# A nanobody against a bacterial PepSY domain-containing protein

Target sequence, from the PepSY domain-containing protein: MKQLALTILLATISISAHAKKECTSEPKDKWMTEEAFKKKVEAEGYKISKFKQPGTCYEIYGTNKEGKKVEIYFNPVDGSIVKAK

Starting nanobody (VHH) sequence: EVQLVESGGGVVQPGGSLRLSCAASGFTDSSNEEYWYRQAAGIERELIASITFGGIAFYVDSVKGRFTISRDNSENTMYLQMNSLRAEDTGLYYCAKVQYAEDDDGDVFFVGKYWGQGTLVTVSS

Co-folded model of the target and the binder:
Amino acid sequence: MKQLALTILLATISISAHAKKECTSEPKDKWMTEEAFKKKVEAEGYKISKFKQPGTCYEIYGTNKEGKKVEIYFNPVDGSIVKAK
Amino acid sequence: EVQLVESGGGVVQPGGSLRLSCAASGFTDSSNEEYWYRQAAGIERELIASITFGGIAFYVDSVKGRFTISRDNSENTMYLQMNSLRAEDTGLYYCAKVQYAEDDDGDVFFVGKYWGQGTLVTVSS
Repeated sequence: MKQLALTILLATISISAHAKKECTSEPKDKWMTEEAFKKKVEAEGYKISKFKQPGTCYEIYGTNKEGKKVEIYFNPVDGSIVKAK
Repeated sequence: EVQLVESGGGVVQPGGSLRLSCAASGFTDSSNEEYWYRQAAGIERELIASITFGGIAFYVDSVKGRFTISRDNSENTMYLQMNSLRAEDTGLYYCAKVQYAEDDDGDVFFVGKYWGQGTLVTVSS
């Protein structure tokens, strides 16, 4: 009984601390709106299949202009790439 | 050593035109994205336009149809053609450049963002 309660508490704290993605330190009121961001990304030739907001990032899953599948994390302030897979 | 230098700012009447330049030096020819920002008095700097190395442009709604961003890769210079200028376009105009790199797996990542010192545009009657 003692081992079960302690193990669960420690494991959950550690996992949560590593889950956040960081793309900017700017507050949300400086971010591009989701609408403006999607317009920019689509103008650059991407087709968006899924949009997410992990941590301080805008993330897309979709295809580039060549039709290749991509997963990209963007800085939401200016729509610049932080990481593209 | 990387450097961005803006020029072409000045005083112009409403309805007039200006062309800004942003000369870049010290950058490698890698995948980059370039930006124009402006800052009016008492307001934080705002993005107004961007262009990819391949020439794909984006504009915020307040300047779309009046401003044109372009790039001369042979001169390593970006331009902003500003037409139909209004009093609310008054401010300091900054260029910025984001540099990317590619790792061994082919993933693209952010290296840095670099700023010029700004050029003043004043639209007054």

The site on the target comprised a helical face bearing Lys40 and Glu44, a loop from Asp78 to Ile81, and a strand from Val82 to Ala84. The nanobody's third complementarity-determining region (CDR3) lay along the loop and strand, CDR2 rested on the helical face, and CDR1 reached both helix and loop. Residues are numbered sequentially along each chain, not by an antibody scheme.

All structures and effects on binding were computed rather than measured, and may be mistaken. Each variant was made from, and compared with, the reference: the best design up to that point, initially the starting nanobody.

## CDR3 along the target's loop and strand

Changing binder Phe110 to Val was predicted to weaken binding. Phe110 had formed a main-chain hydrogen bond with target Val82 and rested against that residue. The variant could not be placed reliably on the target. Since valine offers the same backbone groups, the loss of the ring's fit was the likelier cause.

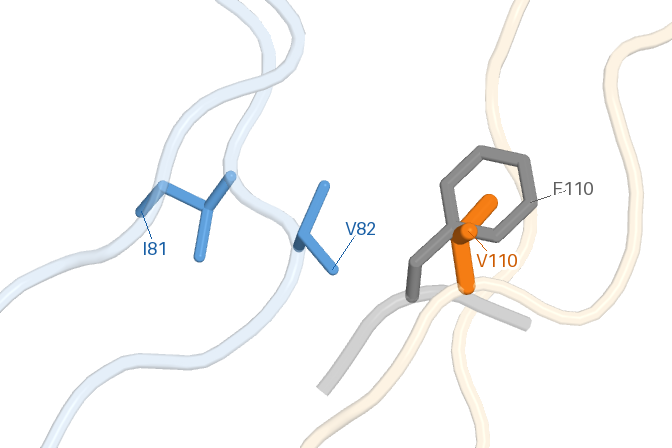
Phe110 to Val, overlaid on the reference pose, with the old side chain gray, the new one orange, and target Ile81 and Val82 blue. In every panel, a dashed line is a polar contact in that particular model; the discussion ignores those that don't recur across predictions.

Tyr100 to Phe yielded a binder expected to grip the target less firmly than the reference. The tyrosine had lain against target Ile81 and hydrogen-bonded to its backbone. No dependable pose emerged for the variant, but phenylalanine lacks only the hydroxyl, which suggested that this group mattered.

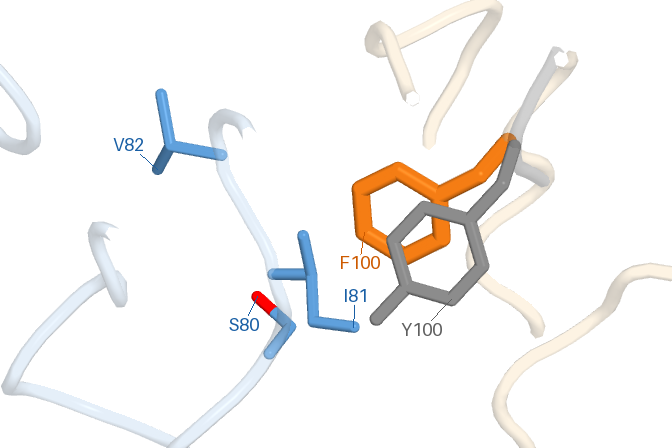
Tyr100 to Phe on the reference pose, beside target Ser80, Ile81 and Val82.

With Lys113 to Thr, the binder was expected to bind less tightly. Lys113 had formed a salt bridge with target Asp78. The variant's placement was uncertain, but a short, neutral threonine cannot supply that charge pairing, which probably accounted for the loss.

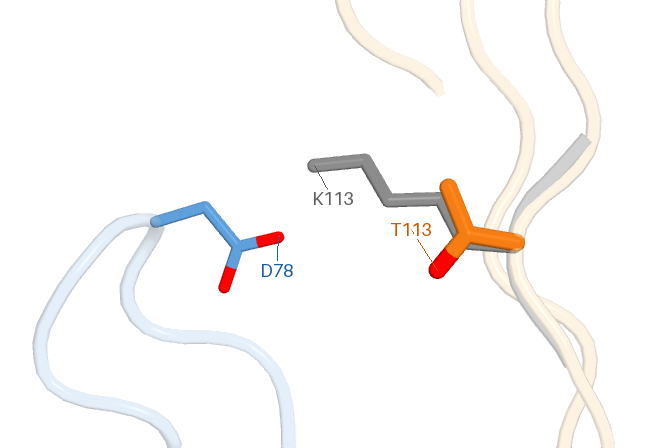
Lys113 to Thr on the reference pose, with target Asp78.

## CDR1 and CDR2 around target Lys40

The predicted outcome for binder Ser50 to Pro, against the reference, was a loss. The serine had only grazed target Lys40, and the variant had no trustworthy pose, so the contacts explained little. Proline restricts the backbone and removes an amide hydrogen, and may have disturbed the nanobody's local structure.

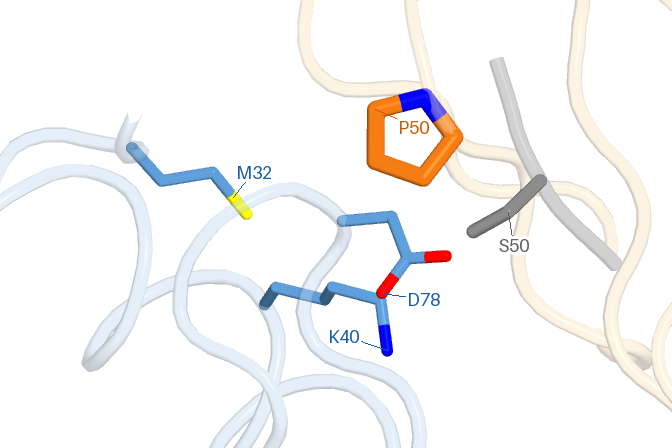
Ser50 to Pro, with target Met32, Lys40 and Asp78.

Glu33 to Met in the binder was expected to weaken binding. The glutamate had occupied mixed surroundings, forming a salt bridge with target Lys40 while lying near the like charge of target Glu44. Methionine removed attraction and repulsion together. The resulting complex was poorly defined, but the outcome suggested that the attraction counted for more.

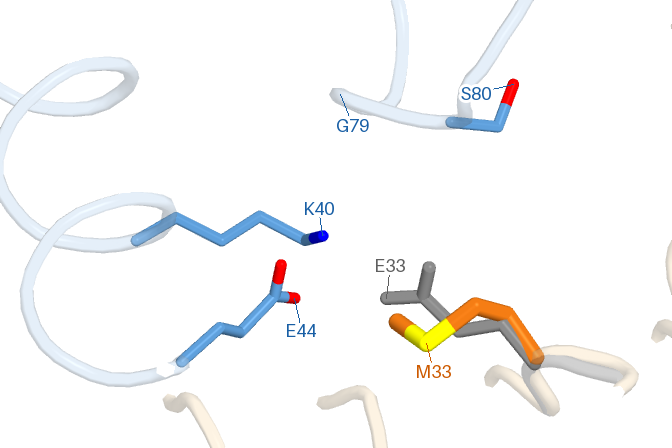
Glu33 to Met on the reference pose, near target Lys40 and Glu44.

The computed effect of binder Ser50 to Phe was to weaken binding. A bulky ring replaced a side chain that had scarcely reached target Lys40, and no clear binding arrangement was found. Together with the proline result, this hinted that a small, polar residue suited the position.

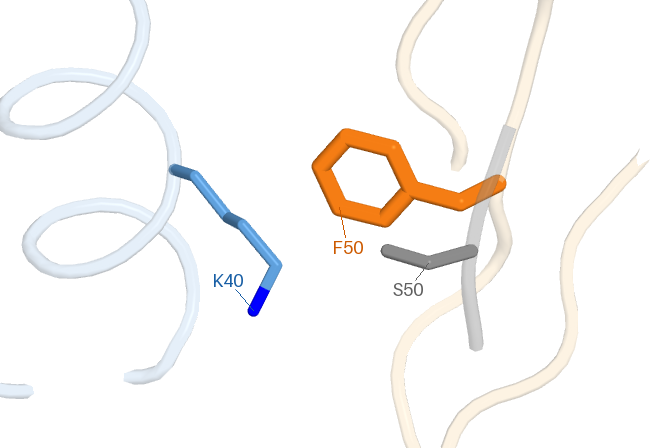
Ser50 to Phe, with target Lys40.

## Main-chain pairing at the strand

Val108 to Asp gave a binder predicted to hold the target less firmly than the reference. Val108 had paired with target Ala84 through a main-chain hydrogen bond, whereas the variant's contacts could not be established. Valine favors extended backbone conformations much more than aspartate does, so the side chain may have supported that bond indirectly.

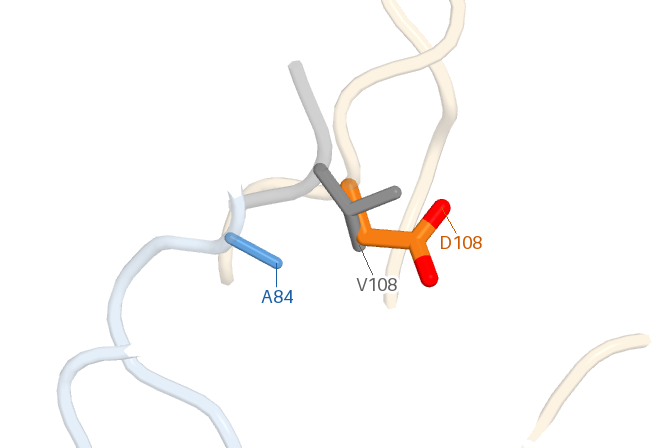
Val108 to Asp on the reference pose, beside target Ala84.

## The helical face

With Glu33 to Asn, the nanobody was expected to bind less tightly. Asparagine kept the position polar but lacked the charge that had paired with target Lys40. Although its own contacts remained unresolved, the result suggested that polarity alone could not stand in for the salt bridge.

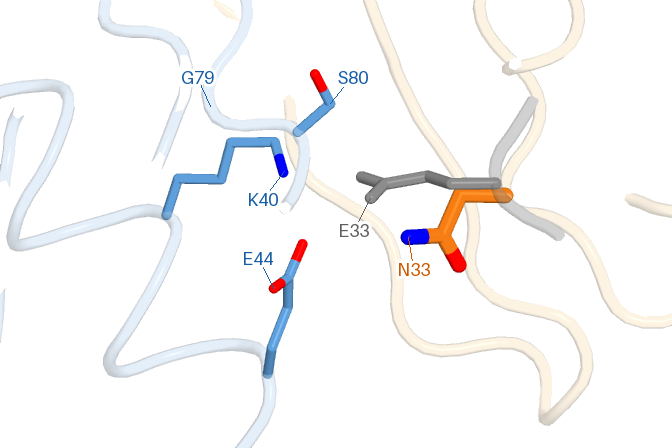
Glu33 to Asn on the reference pose, near target Lys40 and Glu44.

For binder Thr52 to Asn, the modelled outcome was a loss relative to the reference. Thr52 had sat against target Glu44, and the variant gave no reliable complex. The compact, branched threonine may have fitted that surface better than the longer, more polar asparagine.

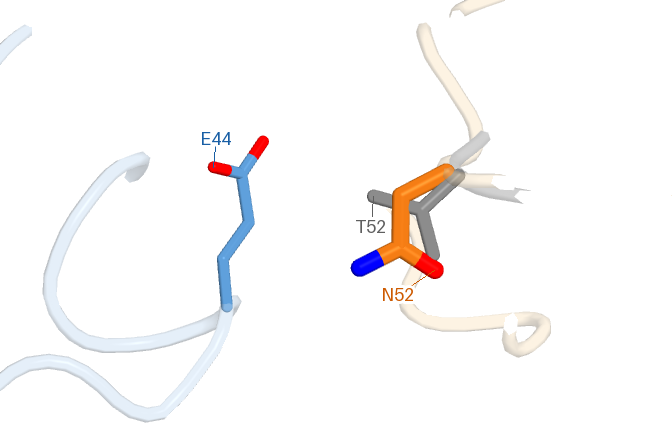
Thr52 to Asn on the reference pose, with target Glu44.

The binder replacement Phe58 to Leu was expected to weaken binding. The ring had pressed against target Met32 and Lys40, both of which offer nonpolar surface, lysine through its hydrocarbon stem. Leucine's position could not be assigned with confidence. Though hydrophobic, it presumably covered that surface less well than a broad, flat ring.

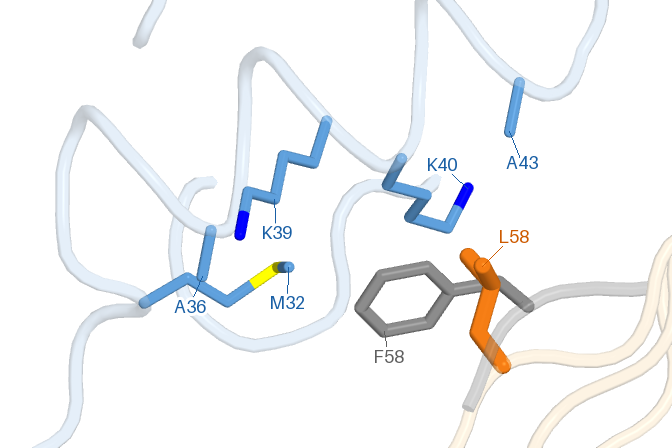
Phe58 to Leu, with target Met32, Ala36, Lys39, Lys40 and Ala43.

## Aromatic side chains at strand, loop and helix

Changing binder Phe110 to Trp weakened predicted binding. The packing and main-chain bond at target Val82 could not be confirmed, because the variant lacked a credible pose. With both a smaller and a larger residue disfavored, the position appeared to depend on shape as well as hydrophobicity.

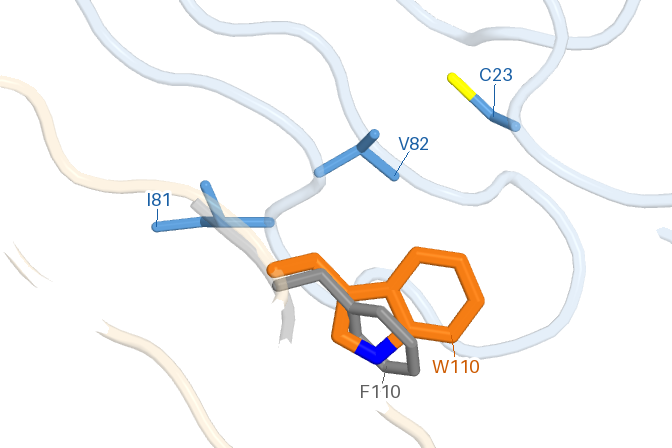
Phe110 to Trp, with target Cys23, Ile81 and Val82.

Tyr100 to Trp produced a binder with a looser predicted grip than the reference. Tyrosine had provided both packing and a hydrogen bond at target Ile81, while the tryptophan's contacts were uncertain. An indole can also donate a hydrogen bond, but from a different place on a larger ring, and probably could not reproduce the geometry.

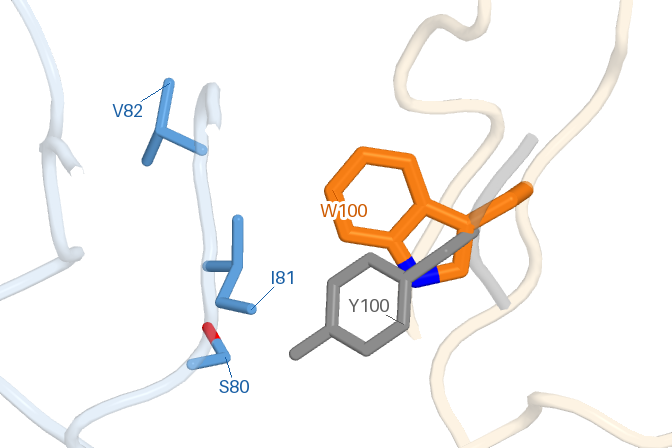
Tyr100 to Trp on the reference pose, beside target Ser80, Ile81 and Val82.

With Glu33 to Tyr, the binder was predicted to bind less tightly. Tyrosine could not retain the salt bridge to target Lys40, and no well-defined complex resulted. Hydrophobic, polar and aromatic replacements had all fared worse here, pointing to the missing negative charge as the common cause. The starting nanobody remained the reference.

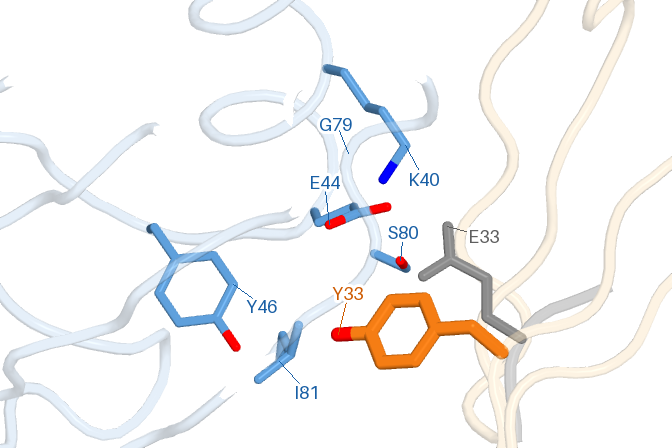
Glu33 to Tyr, near target Lys40, Glu44 and Tyr46.

## Charges near target Lys83 and Asp78

The predicted outcome for binder Asp107 to Thr, against the reference, was a gain. Aspartate had contacted target Lys83 and Lys85 and formed a salt bridge with Lys83, whereas threonine kept only the packing against Lys83. The contacts therefore did not explain the improvement. One possibility was that the β-branched threonine favored an extended backbone beside the target's strand. This variant became the reference.

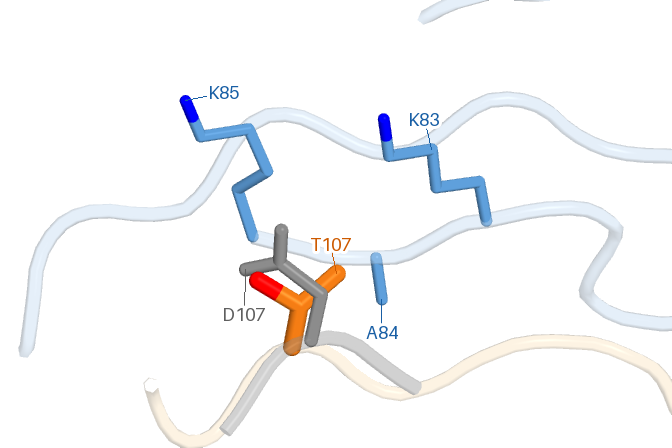
Asp107 to Thr, with target Lys83, Ala84 and Lys85.

Binder Tyr35 to Arg was expected to improve binding greatly. Tyrosine had simply rested against target Asp78, while arginine formed both a salt bridge with its side chain and a hydrogen bond to its backbone. Elsewhere, binder Leu47 came into contact with target Lys40, and binder Val98 lost its contact with target Ser80.

Arginine's guanidinium group combines positive charge with several hydrogen-bond donors, which suits an acidic residue in a loop with accessible backbone. That match apparently outweighed the nearby like charge of target Lys40. The variant, carrying Arg35 and Thr107, became the reference.

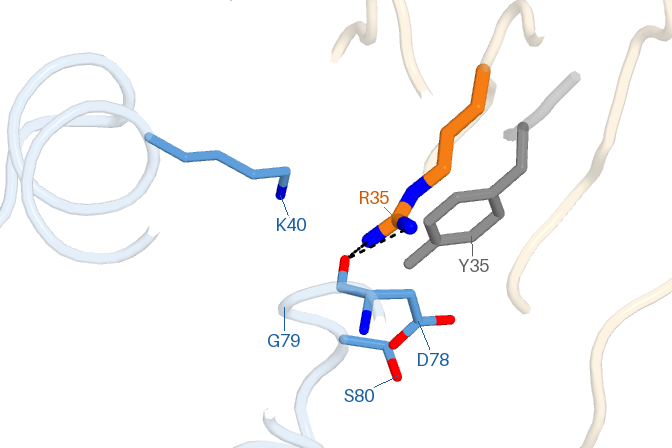
Tyr35 to Arg, with target Lys40, Asp78, Gly79 and Ser80.

## CDR3 beside target Ile81 to Lys83

The modelled effect of binder Tyr100 to Arg was to weaken binding sharply. The tyrosine had still been packed against target Ile81 and bonded to its backbone, but the variant could not be positioned with any certainty. A flexible, charged donor seemed no substitute for a hydroxyl held on a rigid ring, and the reference was kept.

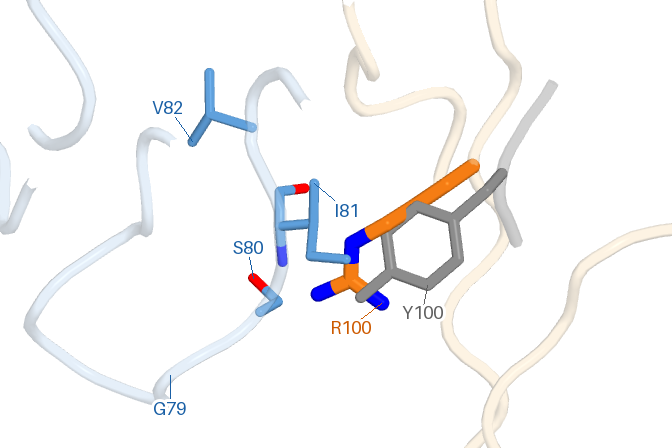
Tyr100 to Arg on the reference pose, beside target Gly79 through Val82.

Phe110 to Val, now alongside Arg35 and Thr107, yielded a binder predicted to grip far less firmly than the reference. The packing and main-chain bond at target Val82 gave way to an indeterminate pose. The added interactions at target Asp78 apparently did not make the ring dispensable, and Phe110 stayed.

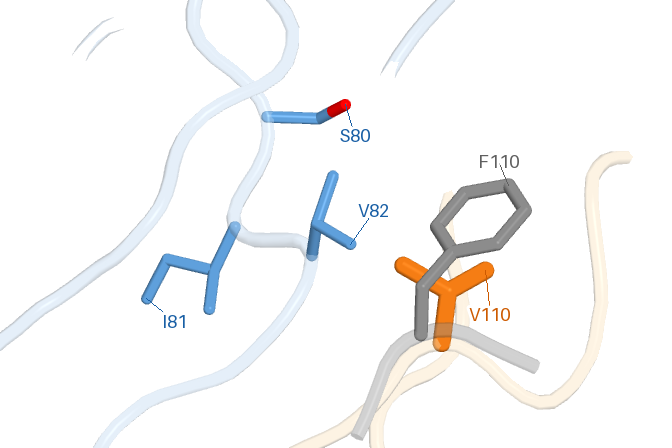
Phe110 to Val, with target Ser80, Ile81 and Val82.

With Phe109 to Asn, the binder was expected to bind more tightly. Phenylalanine had leaned on target Lys83, whereas asparagine only brushed target Val82 and Lys83, so the contacts offered no clear reason for the gain. A smaller, polar side chain may have been better suited to a partly exposed position beside a lysine. Asn109 was carried into the reference.

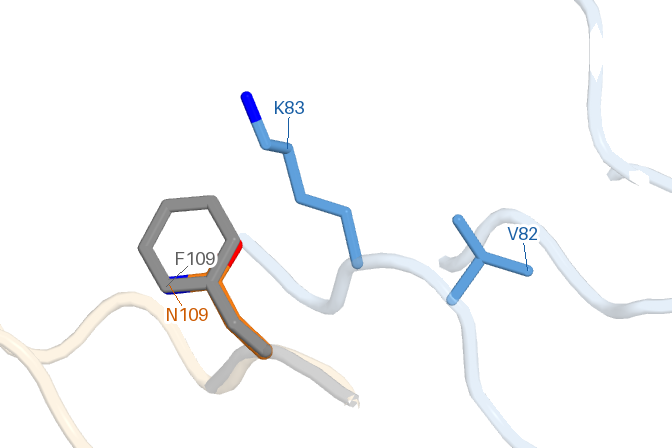
Phe109 to Asn, with target Val82 and Lys83.

For binder Phe110 to Val, made next to Asn109, the computed outcome was a large loss. The reference had retained the packing and main-chain bond at target Val82, while the variant again lacked a convincing placement. Valine had been disfavored in three backgrounds, strengthening the inference that the phenyl ring's fit mattered. The replacement was not kept.

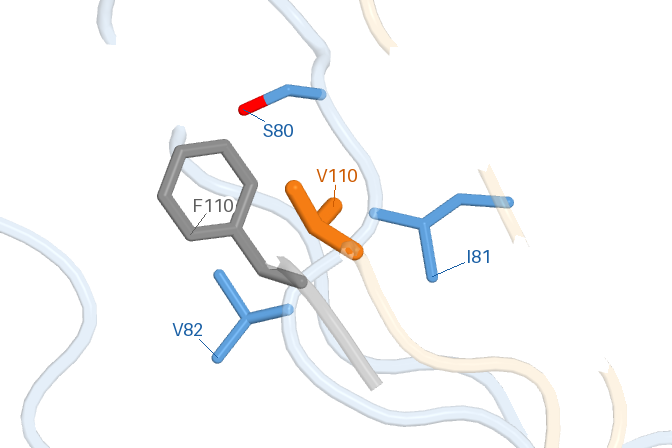
Phe110 to Val, beside target Ser80, Ile81 and Val82.

## The interface as a whole

The best design combined Tyr35 to Arg, Asp107 to Thr and Phe109 to Asn. It was predicted to bind far better than the starting nanobody, and its interface was modelled with confidence.

Final sequence: EVQLVESGGGVVQPGGSLRLSCAASGFTDSSNEERWYRQAAGIERELIASITFGGIAFYVDSVKGRFTISRDNSENTMYLQMNSLRAEDTGLYYCAKVQYAEDDDGTVNFVGKYWGQGTLVTVSS

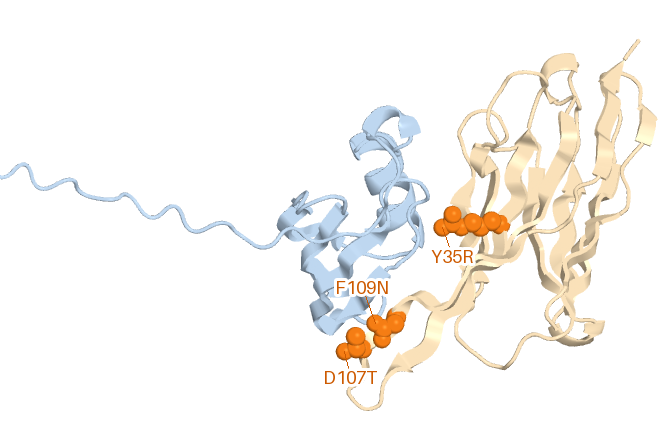
The final complex, with the target pale blue, the binder pale orange, and the side chains that differ from the start as orange spheres.

Along the target's loop and strand, the predictions favored particular shapes in the binder: Tyr100 with its ring and hydroxyl at target Ile81, Phe110 against target Val82, and Val108 paired through its backbone with target Ala84. At neighboring binder positions 107 and 109, they preferred modest, neutral, polar side chains, even at the cost of some contact.

They also favored complementary charges, with binder Arg35 and Lys113 at target Asp78 and binder Glu33 at target Lys40. On the helical face, they preferred the binder's compact Thr52 and its aromatic Phe58, which in the final design lay against target Lys39, Lys40 and Ala43. Framework salt bridges, from binder Glu44 to target Lys30 and from binder Asp61 to target Lys39, were present but untested.

The binder changes to avoid, on these predictions, were removing the charge at 33 or 113, exchanging the aromatic residues at 58, 100 or 110, and introducing aspartate at 108, asparagine at 52, or proline or a bulky ring at 50.